Interviewer: How does a nanobody grip a surface where acidic side chains sit among hydrophobic ones? That is the problem on PurS, an archaeal subunit of phosphoribosylformylglycinamidine synthase.

The target sequence is MSEFNIEVRVDLKPGVLDAEGETIQKSLKLLDYPVTKVETSSFYVITIEAESPEEALEKMDEACRRLLANPVIQDFSLKVL

The starting nanobody, numbered sequentially along its chain, is QVQLQESGGGLVQPGGSLRLSCAASGSTAGILVRGWYRQPPGKQREWVATINTDGVTFYADSVKGRFAISRDNAKNTVYLQMNDLKPEDTAVYYCNALKGSTLSWGQGTQVTVSS

Predicted complex (target, then binder):
């Protein structure tokens, strides 16, 4: 068994309301930053034990589907670091 | 969806070198990693090496310092340079690709290291 670091990014699907992003966007504009869009995402670096990077990615794909991402409103992407 | 074809296997003496190739075709966008596994005679398939989309490489302890995985994105091909080959490296070598949750395998290429 070895340890592998997996980068997990979770984003809202296109068309899903990002209320936090909109609030931050309004606040930045009030502070005179010329932003046009703020979108939020979750970002994790997870260390997991596996026999190979492929196994680690497979385990983390399952974890994303079961816990880290709601498949109705979110997408996720993975990378072994 | 991803089709893989190994080549470059053969018979080599101990201390020799071989370079394996793995050409990918089909729907190759979105592949997370590409790698090599091997199955020695009478043993289970074991991991050898992996390369990610940024070119970061990973190796099993048994091959570190002797094998090098690399890729040519223009040819959709991954290579395994095997140096200082030993009889225990004798195996059928399989390449693979992980896309989403789907792991695709090639048909394998035989490497035999014998004096």
């Amino acid at each position: 068994m070895s340890e592998f670091n997996i980068e997990v990014r979770v984003d809202l699907k296109p068309g899903v309301l990002d209320a936090e992003g909109e609030t931050i966007q309004k606040s930045l504009k009030l502070l005179d930053y010329p932003v046009t869009k703020v979108e939020t995402s979750s970002f994790y670096v997870i260390t997991i034990e596996a026999e190979s990077p492929e196994e680690a990615l497979e385990k983390m794909d399952e974890a994303c589907r079961r816990l880290l991402a709601n498949p109705v409103i979110q997408d996720f992407s993975l990378k072994v670091l | 969806q991803v089709q893989l074809q190994e080549s470059g296997g053969g018979l080599v003496q101990p201390g020799g070198s071989l370079r394996l190739s793995c050409a990918a075709s089909g729907s190759t966008a979105g592949i997370l990693v590409r790698g090599w596994y091997r199955q020695p005679p009478g043993k289970q398939r074991e991991w050898v090496a992996t390369i990610n989309t940024d070119g970061v490489t990973f190796y099993a302890d048994s091959v570190k310092g002797r094998f090098a995985i690399s890729r040519d994105n223009a040819k959709n091909t991954v290579y395994l340079q095997m140096n200082d080959l030993k009889p225990e490296d004798t195996a059928v070598y399989y390449c693979n690709a992980l896309k989403g949750s789907t792991l695709s395998w090639g048909q394998g290429t035989q490497v035999t290291v014998s004096s």

Designer: It has to cover nonpolar patches on a helix and neighboring strands while accommodating the charges. All structures and binding effects here are computed, not measured. Each step is compared with the parent, the best design so far.

Interviewer: Take N to F at position 96 in the binder's CDR3, where asparagine grazes target E54.

Designer: That is computed to be strongly unfavorable, with no reliable pose. A bulky, nonpolar ring may fit poorly beside the carboxylate.

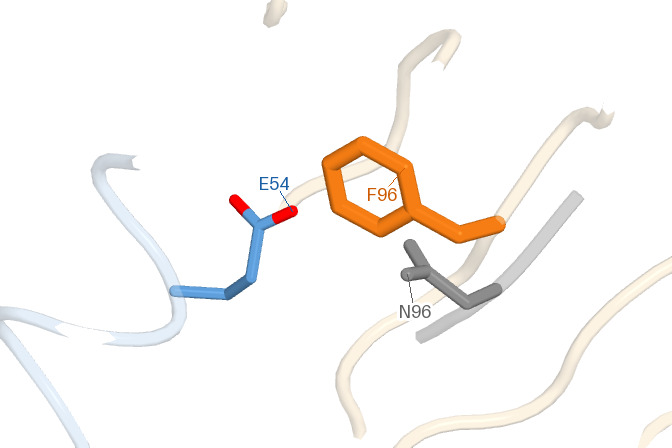
N to F at position 96 near target E54, with the old side chain gray, the new one orange and target residues blue. In every panel, a dashed line is a polar contact in that particular model; only those that persist from model to model count as bonds in the text.

Interviewer: What about T to I at position 28, A to S at 29 and S to N at 101? The CDR1 pair makes no lasting contact, and S101 brushes target D61.

Designer: The set is computed to be very unfavorable, and the placement becomes uncertain. Such sparse contacts don't explain why.

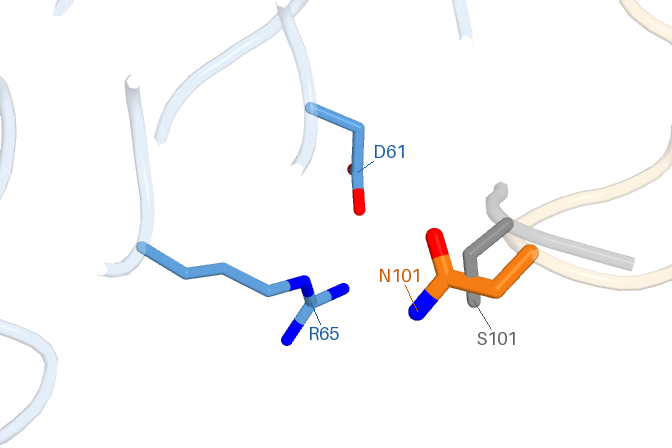
S to N at position 101, with target D61 and R65.

Interviewer: Next come L to W at position 32, V to W at 33 and G to N at 100. In CDR1, V33 rests against target E54 and L57, while L32 skims L57 and L78. G100 grazes target D61.

Designer: The computed effect is strongly unfavorable, leaving no dependable pose. Adjacent tryptophans may crowd the helix, though no substitution is isolated.

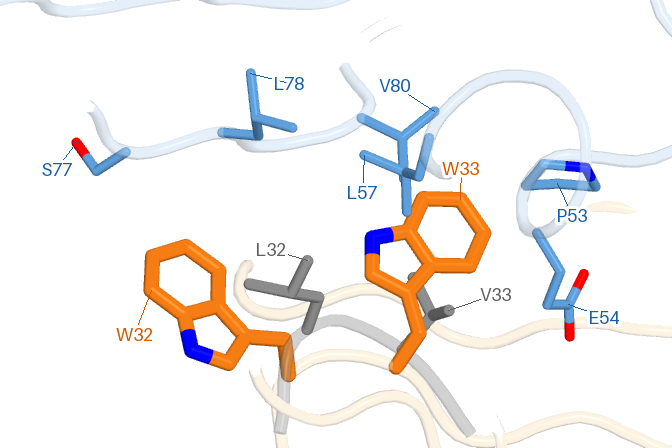
The tryptophan substitutions at 32 and 33, overlaid on the parent's pose near target E54, L57 and L78.

Interviewer: And V to T at position 56, a CDR2 residue without steady target contact?

Designer: It is computed to be unfavorable. Threonine makes no steady contact either, so the interface offers no explanation.

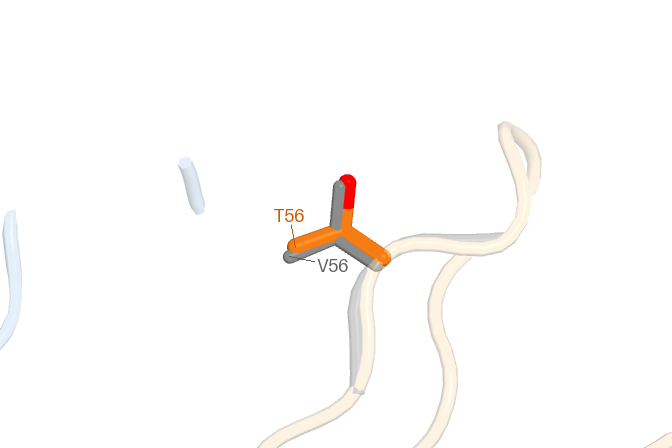
V to T at position 56, with no target residue close enough to draw.

Interviewer: Also in CDR2, T53 lightly touches target K79. What does T to G at position 53 do?

Designer: This too is computed to be unfavorable, and the pose is unresolved. Threonine may help shape the loop, which glycine could loosen.

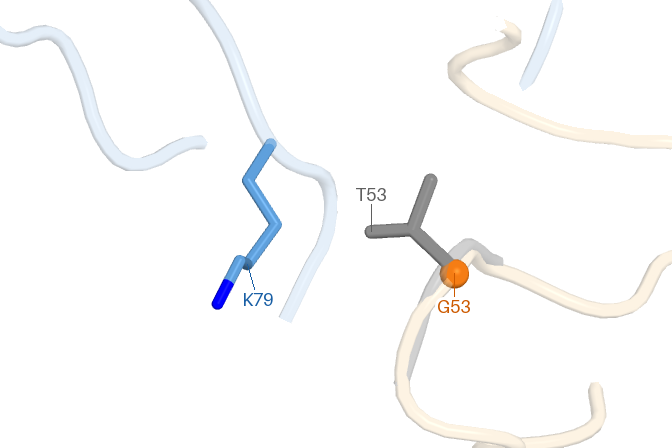
T to G at position 53, beside target K79.

Interviewer: Consider T to I at position 50, L to A at 98 and L to I at 103. T50 lies against target P53 and E54, hydrogen-bonding to the latter. L98 covers target E54, L57 and E58, and L103 brushes both glutamates.

Designer: Together they are computed to be highly unfavorable, with no convincing pose. Losing both a hydroxyl and leucine's nonpolar surface is a plausible cause.

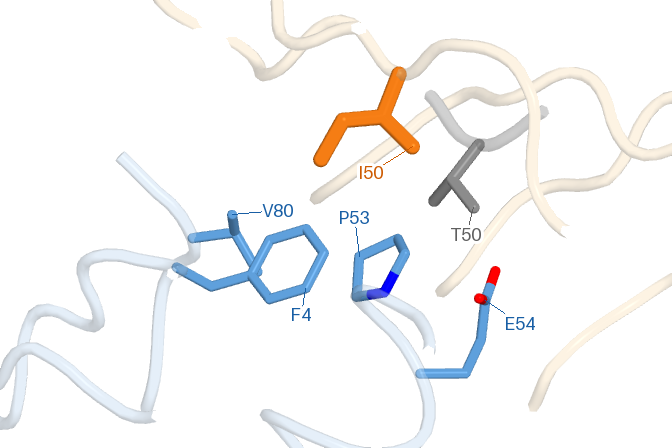
T to I at position 50, with target F4, P53, E54 and V80.

Interviewer: How about G to H at position 35, N to W at 52 and T to W at 53? G35 and T53 graze target E54 and K79 respectively, and N52 hydrogen-bonds to the backbone of target V80.

Designer: A strongly unfavorable result is computed, without a settled pose. All three add bulk, and replacing the asparagine probably sacrifices its backbone bond.

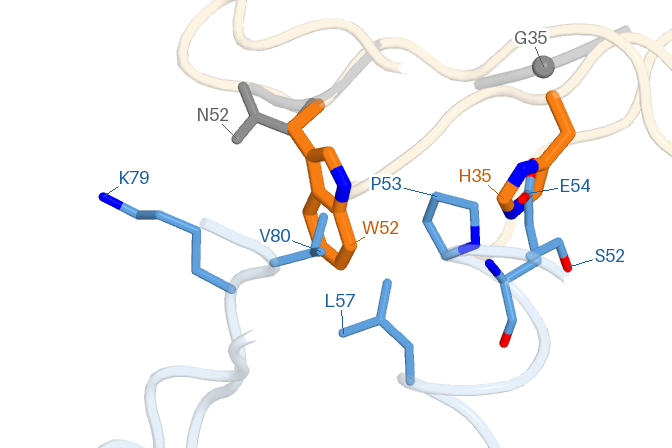
N to W at position 52 and G to H at 35, overlaid on the parent's pose near target E54, K79 and V80.

Interviewer: Now F to L at position 58, L to Y at 98 and G to R at 100. F58, in CDR2, sits against target F4, P53, V80 and L81. L98 covers the helix, and G100 skims target D61.

Designer: The combination is computed to be roughly neutral, so the parent stays. Y98 hydrogen-bonds to target E58, while R100 forms a salt bridge with D61 and leans on F76. Binder L32, V33 and Y37 gain packing. But L58 hardly reaches its patch, and T50 loses its hold on target E54. Gains and losses seem to cancel.

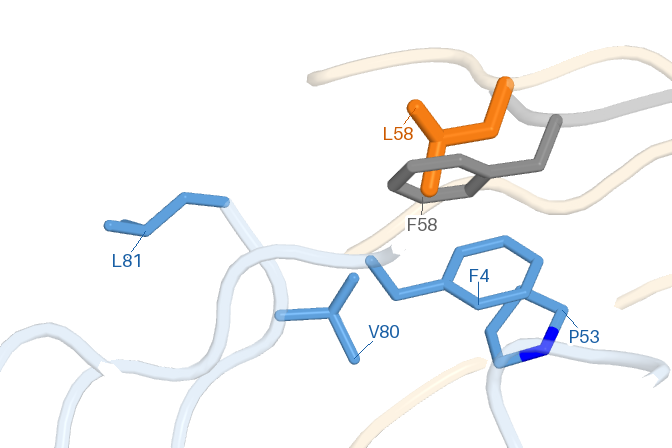
F to L at position 58, facing target F4, P53, V80 and L81.

Interviewer: What about F to Y at position 58, against those same four residues?

Designer: That is computed to be very unfavorable, and no clear pose emerges. The patch is hydrophobic, so an added hydroxyl may lack room or a partner.

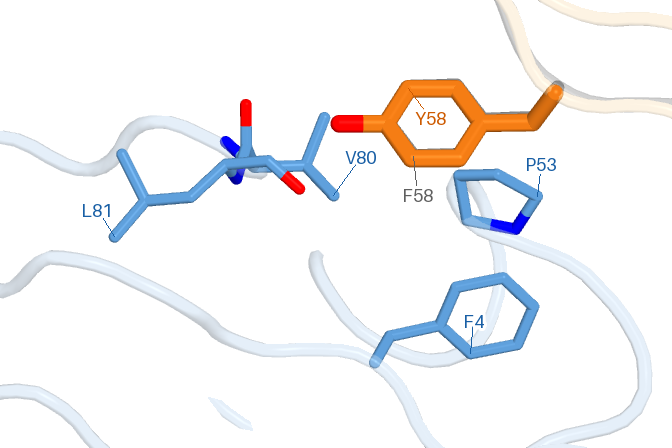
F to Y at position 58, among target F4, P53, V80 and L81.

Interviewer: Take G to R at position 35, T to G at 50 and N to T at 96. All three border target E54, with T50 supplying a hydrogen bond.

Designer: The computed outcome is heavily unfavorable, the placement uncertain. Arginine complements glutamate in charge but may not fit here, and glycine cannot replace threonine's hydroxyl.

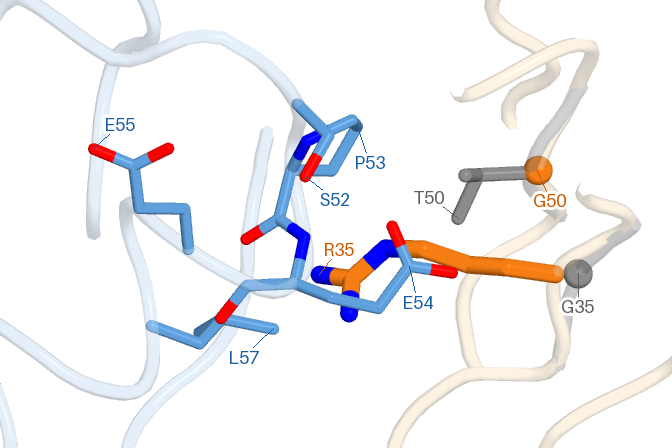
G to R at position 35 and T to G at 50, overlaid on the parent's pose near target P53 and E54.

Interviewer: And T to V at position 50 alone, where threonine meets target P53 and E54?

Designer: It is computed to be strongly unfavorable, with no trustworthy pose. Valine has nearly the same shape but a methyl in place of the hydroxyl, suggesting that the hydrogen bond to E54 matters.

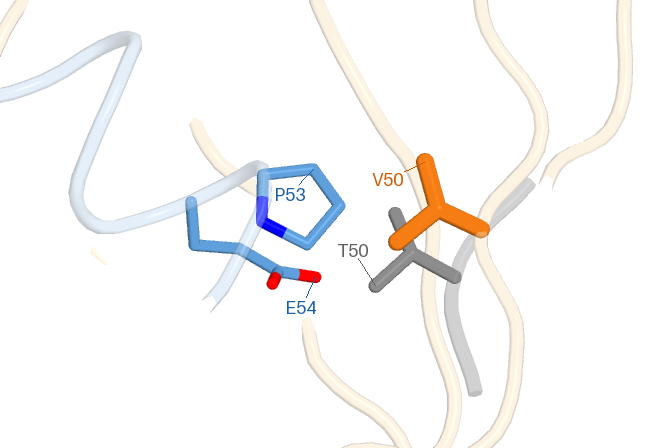
T to V at position 50, beside target P53 and E54.

Interviewer: What of T to Y at position 53, with its light touch on target K79?

Designer: A large unfavorable effect is computed, and the pose is again undefined. Glycine also fares poorly, so the loop may need threonine's compact, branched shape.

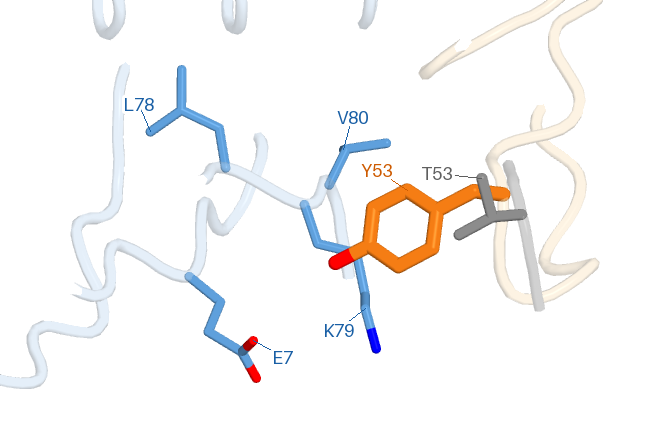
T to Y at position 53, overlaid on the parent's pose near target E7, L78, K79 and V80.

Interviewer: Then V to I at position 33, R to N at 34 and N to I at 52. V33 meets target E54 and L57, R34 grazes E54, and N52 bonds to the target's V80 backbone.

Designer: These are computed to be very unfavorable, with no firm pose. Isoleucine's side chain cannot hydrogen-bond to that backbone, although the other substitutions may contribute.

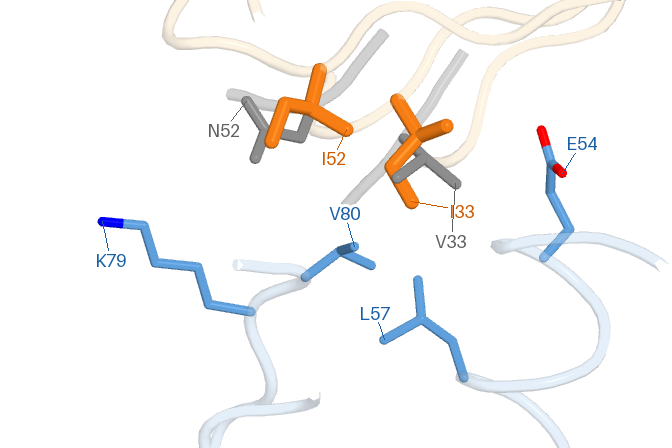
V to I at position 33 and N to I at 52, with target E54, L57, K79 and V80.

Interviewer: What about L to Y at position 98 by itself? Leucine contacts target E54, L57 and E58.

Designer: This is computed to be favorable and becomes the parent. Y98 lies against target L57 and E58. Binder L32 now packs against L57 and L78, and V33 against V80, though F58 loses L81. The ring may seat CDR1 more snugly.

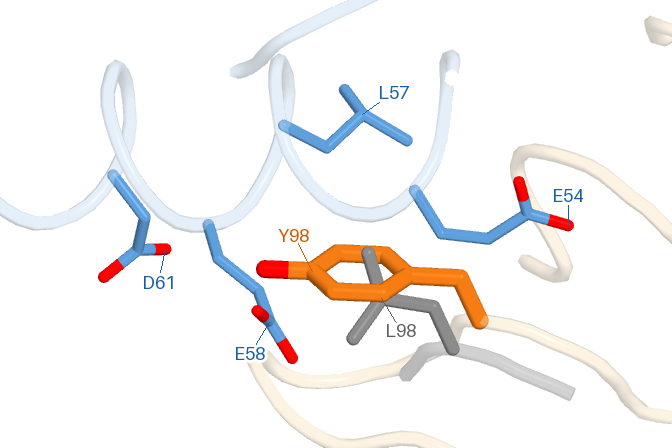
L to Y at position 98, with target E54, L57, E58 and D61.

Interviewer: From that parent, consider T to D at position 50, N to D at 96 and L to V at 103. T50 bonds to target E54, N96 grazes it and L103 rests on it.

Designer: The trio is computed to be strongly unfavorable and yields no reliable pose. Two new carboxylates probably repel the glutamate.

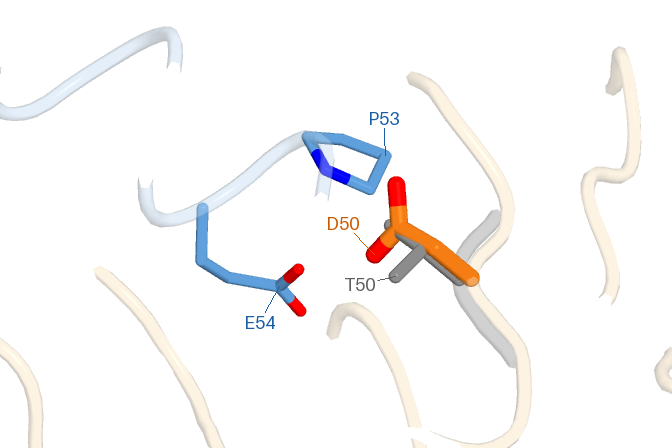
T to D at position 50, overlaid on the parent's pose near target P53 and E54.

Interviewer: Next, L to P at position 32, Y to W at 98 and S to L at 101. L32 contacts target L57 and L78, Y98 contacts L57 and E58, and S101 now hydrogen-bonds to D61 and R65.

Designer: The computed effect is sharply unfavorable, with the docking unresolved. Leucine forfeits serine's hydroxyl, proline may distort CDR1 and tryptophan may crowd the helix. Their shares are unknown.

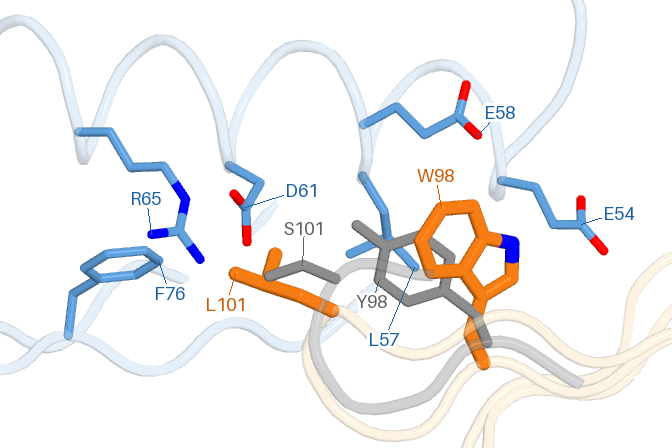
Y to W at position 98 and S to L at 101, overlaid on the parent's pose near target L57, E58, D61 and R65.

Interviewer: And L to V at position 32, F to L at 58 and L to Y at 103? L32 meets target L57 and L78, F58 meets F4, P53 and V80, and L103 meets E54.

Designer: That is computed to be very unfavorable. Y103 hydrogen-bonds to target E58 and the E54 backbone, and binder Y37 and N96 gain bonds to E54. Yet V32 keeps only target L57, L58 keeps only P53, and binder W47, T50 and Y98 each lose packing. The new bonds apparently cannot repay the lost coverage.

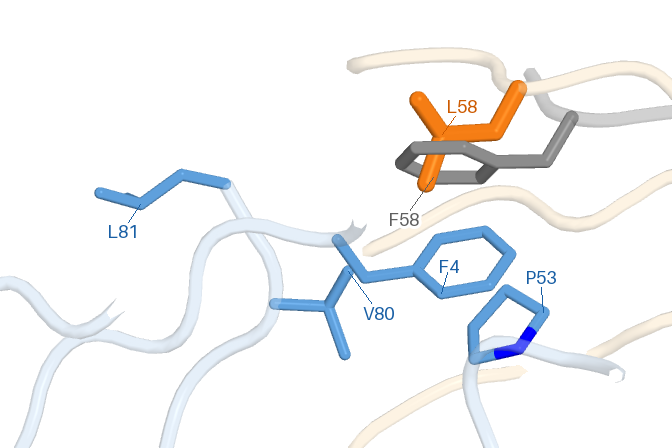
F to L at position 58, opposite target F4, P53, V80 and L81.

Interviewer: Take Y to L at position 98, S to T at 101 and L to H at 103. Y98 lies on target L57 and E58, S101 bonds to D61 and R65, and L103 touches E54.

Designer: These are computed to be favorable and are carried forward. L98 again spans target E54, L57 and E58. T101 trades the hydrogen bonds for packing against D61, while H103 contacts both glutamates and hydrogen-bonds to E58. Binder F58 regains target L81, though L32, V33 and W47 each shed a contact. Histidine plausibly suits this acidic surface, but its contribution isn't isolated.

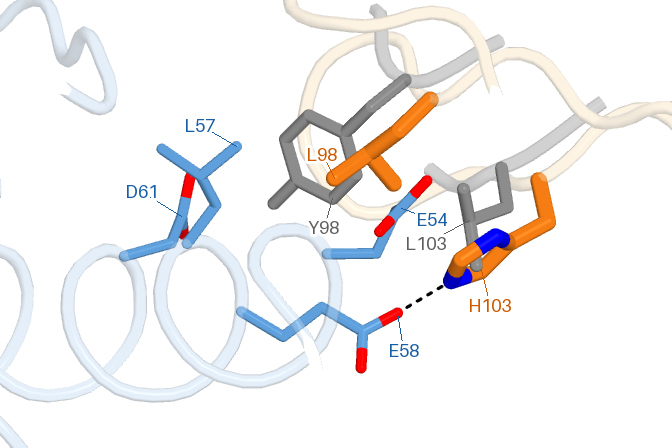
Y to L at position 98 and L to H at 103, with target E54, L57, E58 and D61.

Interviewer: What about V to E at position 33, where valine rests against target E54 and L57?

Designer: A strongly unfavorable effect is computed, with no dependable pose. It probably forces a negative charge between a glutamate and a leucine.

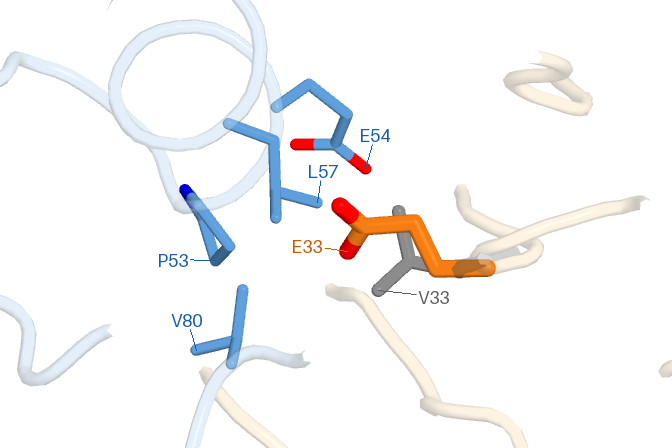
V to E at position 33, near target P53, E54, L57 and V80.

Interviewer: Which design comes out best?

Designer: The one with T101 and H103, its only differences from the start. It is computed to be far more favorable, though the modelled interface is only moderately certain.

Its sequence is QVQLQESGGGLVQPGGSLRLSCAASGSTAGILVRGWYRQPPGKQREWVATINTDGVTFYADSVKGRFAISRDNAKNTVYLQMNDLKPEDTAVYYCNALKGTTHSWGQGTQVTVSS

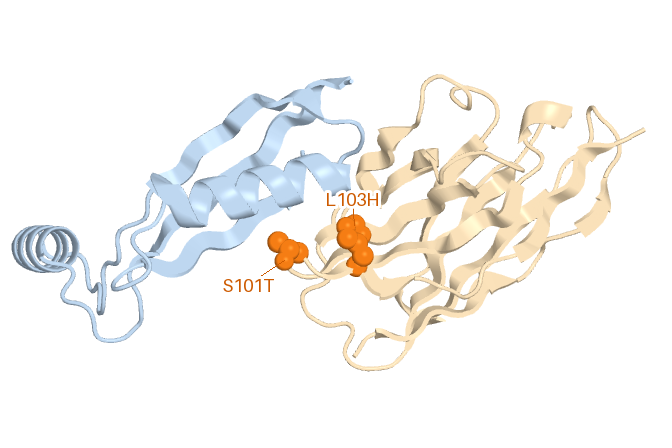
The final complex, with the target pale blue, the binder pale orange and side chains differing from the start as orange spheres.

Interviewer: So what does this target want from a binder?

Designer: The predictions favor nonpolar coverage with well-placed hydrogen bonds. Binder F58 and framework W47 supply aromatic packing around target F4 and P53, while L32, V33 and leucine or tyrosine at 98 cover target L57. T50's hydroxyl and framework Y37 engage target E54. N52 bonds to the target's V80 backbone, and binder D54 pairs with K79. T101 and H103 are favored as a pair, meeting target D61 and E58.

The predictions also favor keeping T53, V56 and N96, despite their sparse contacts. They weigh against acids near target E54, a hydroxyl on the ring at 58, losing the hydroxyl at 50, and combinations that crowd large side chains into CDR1 and CDR2.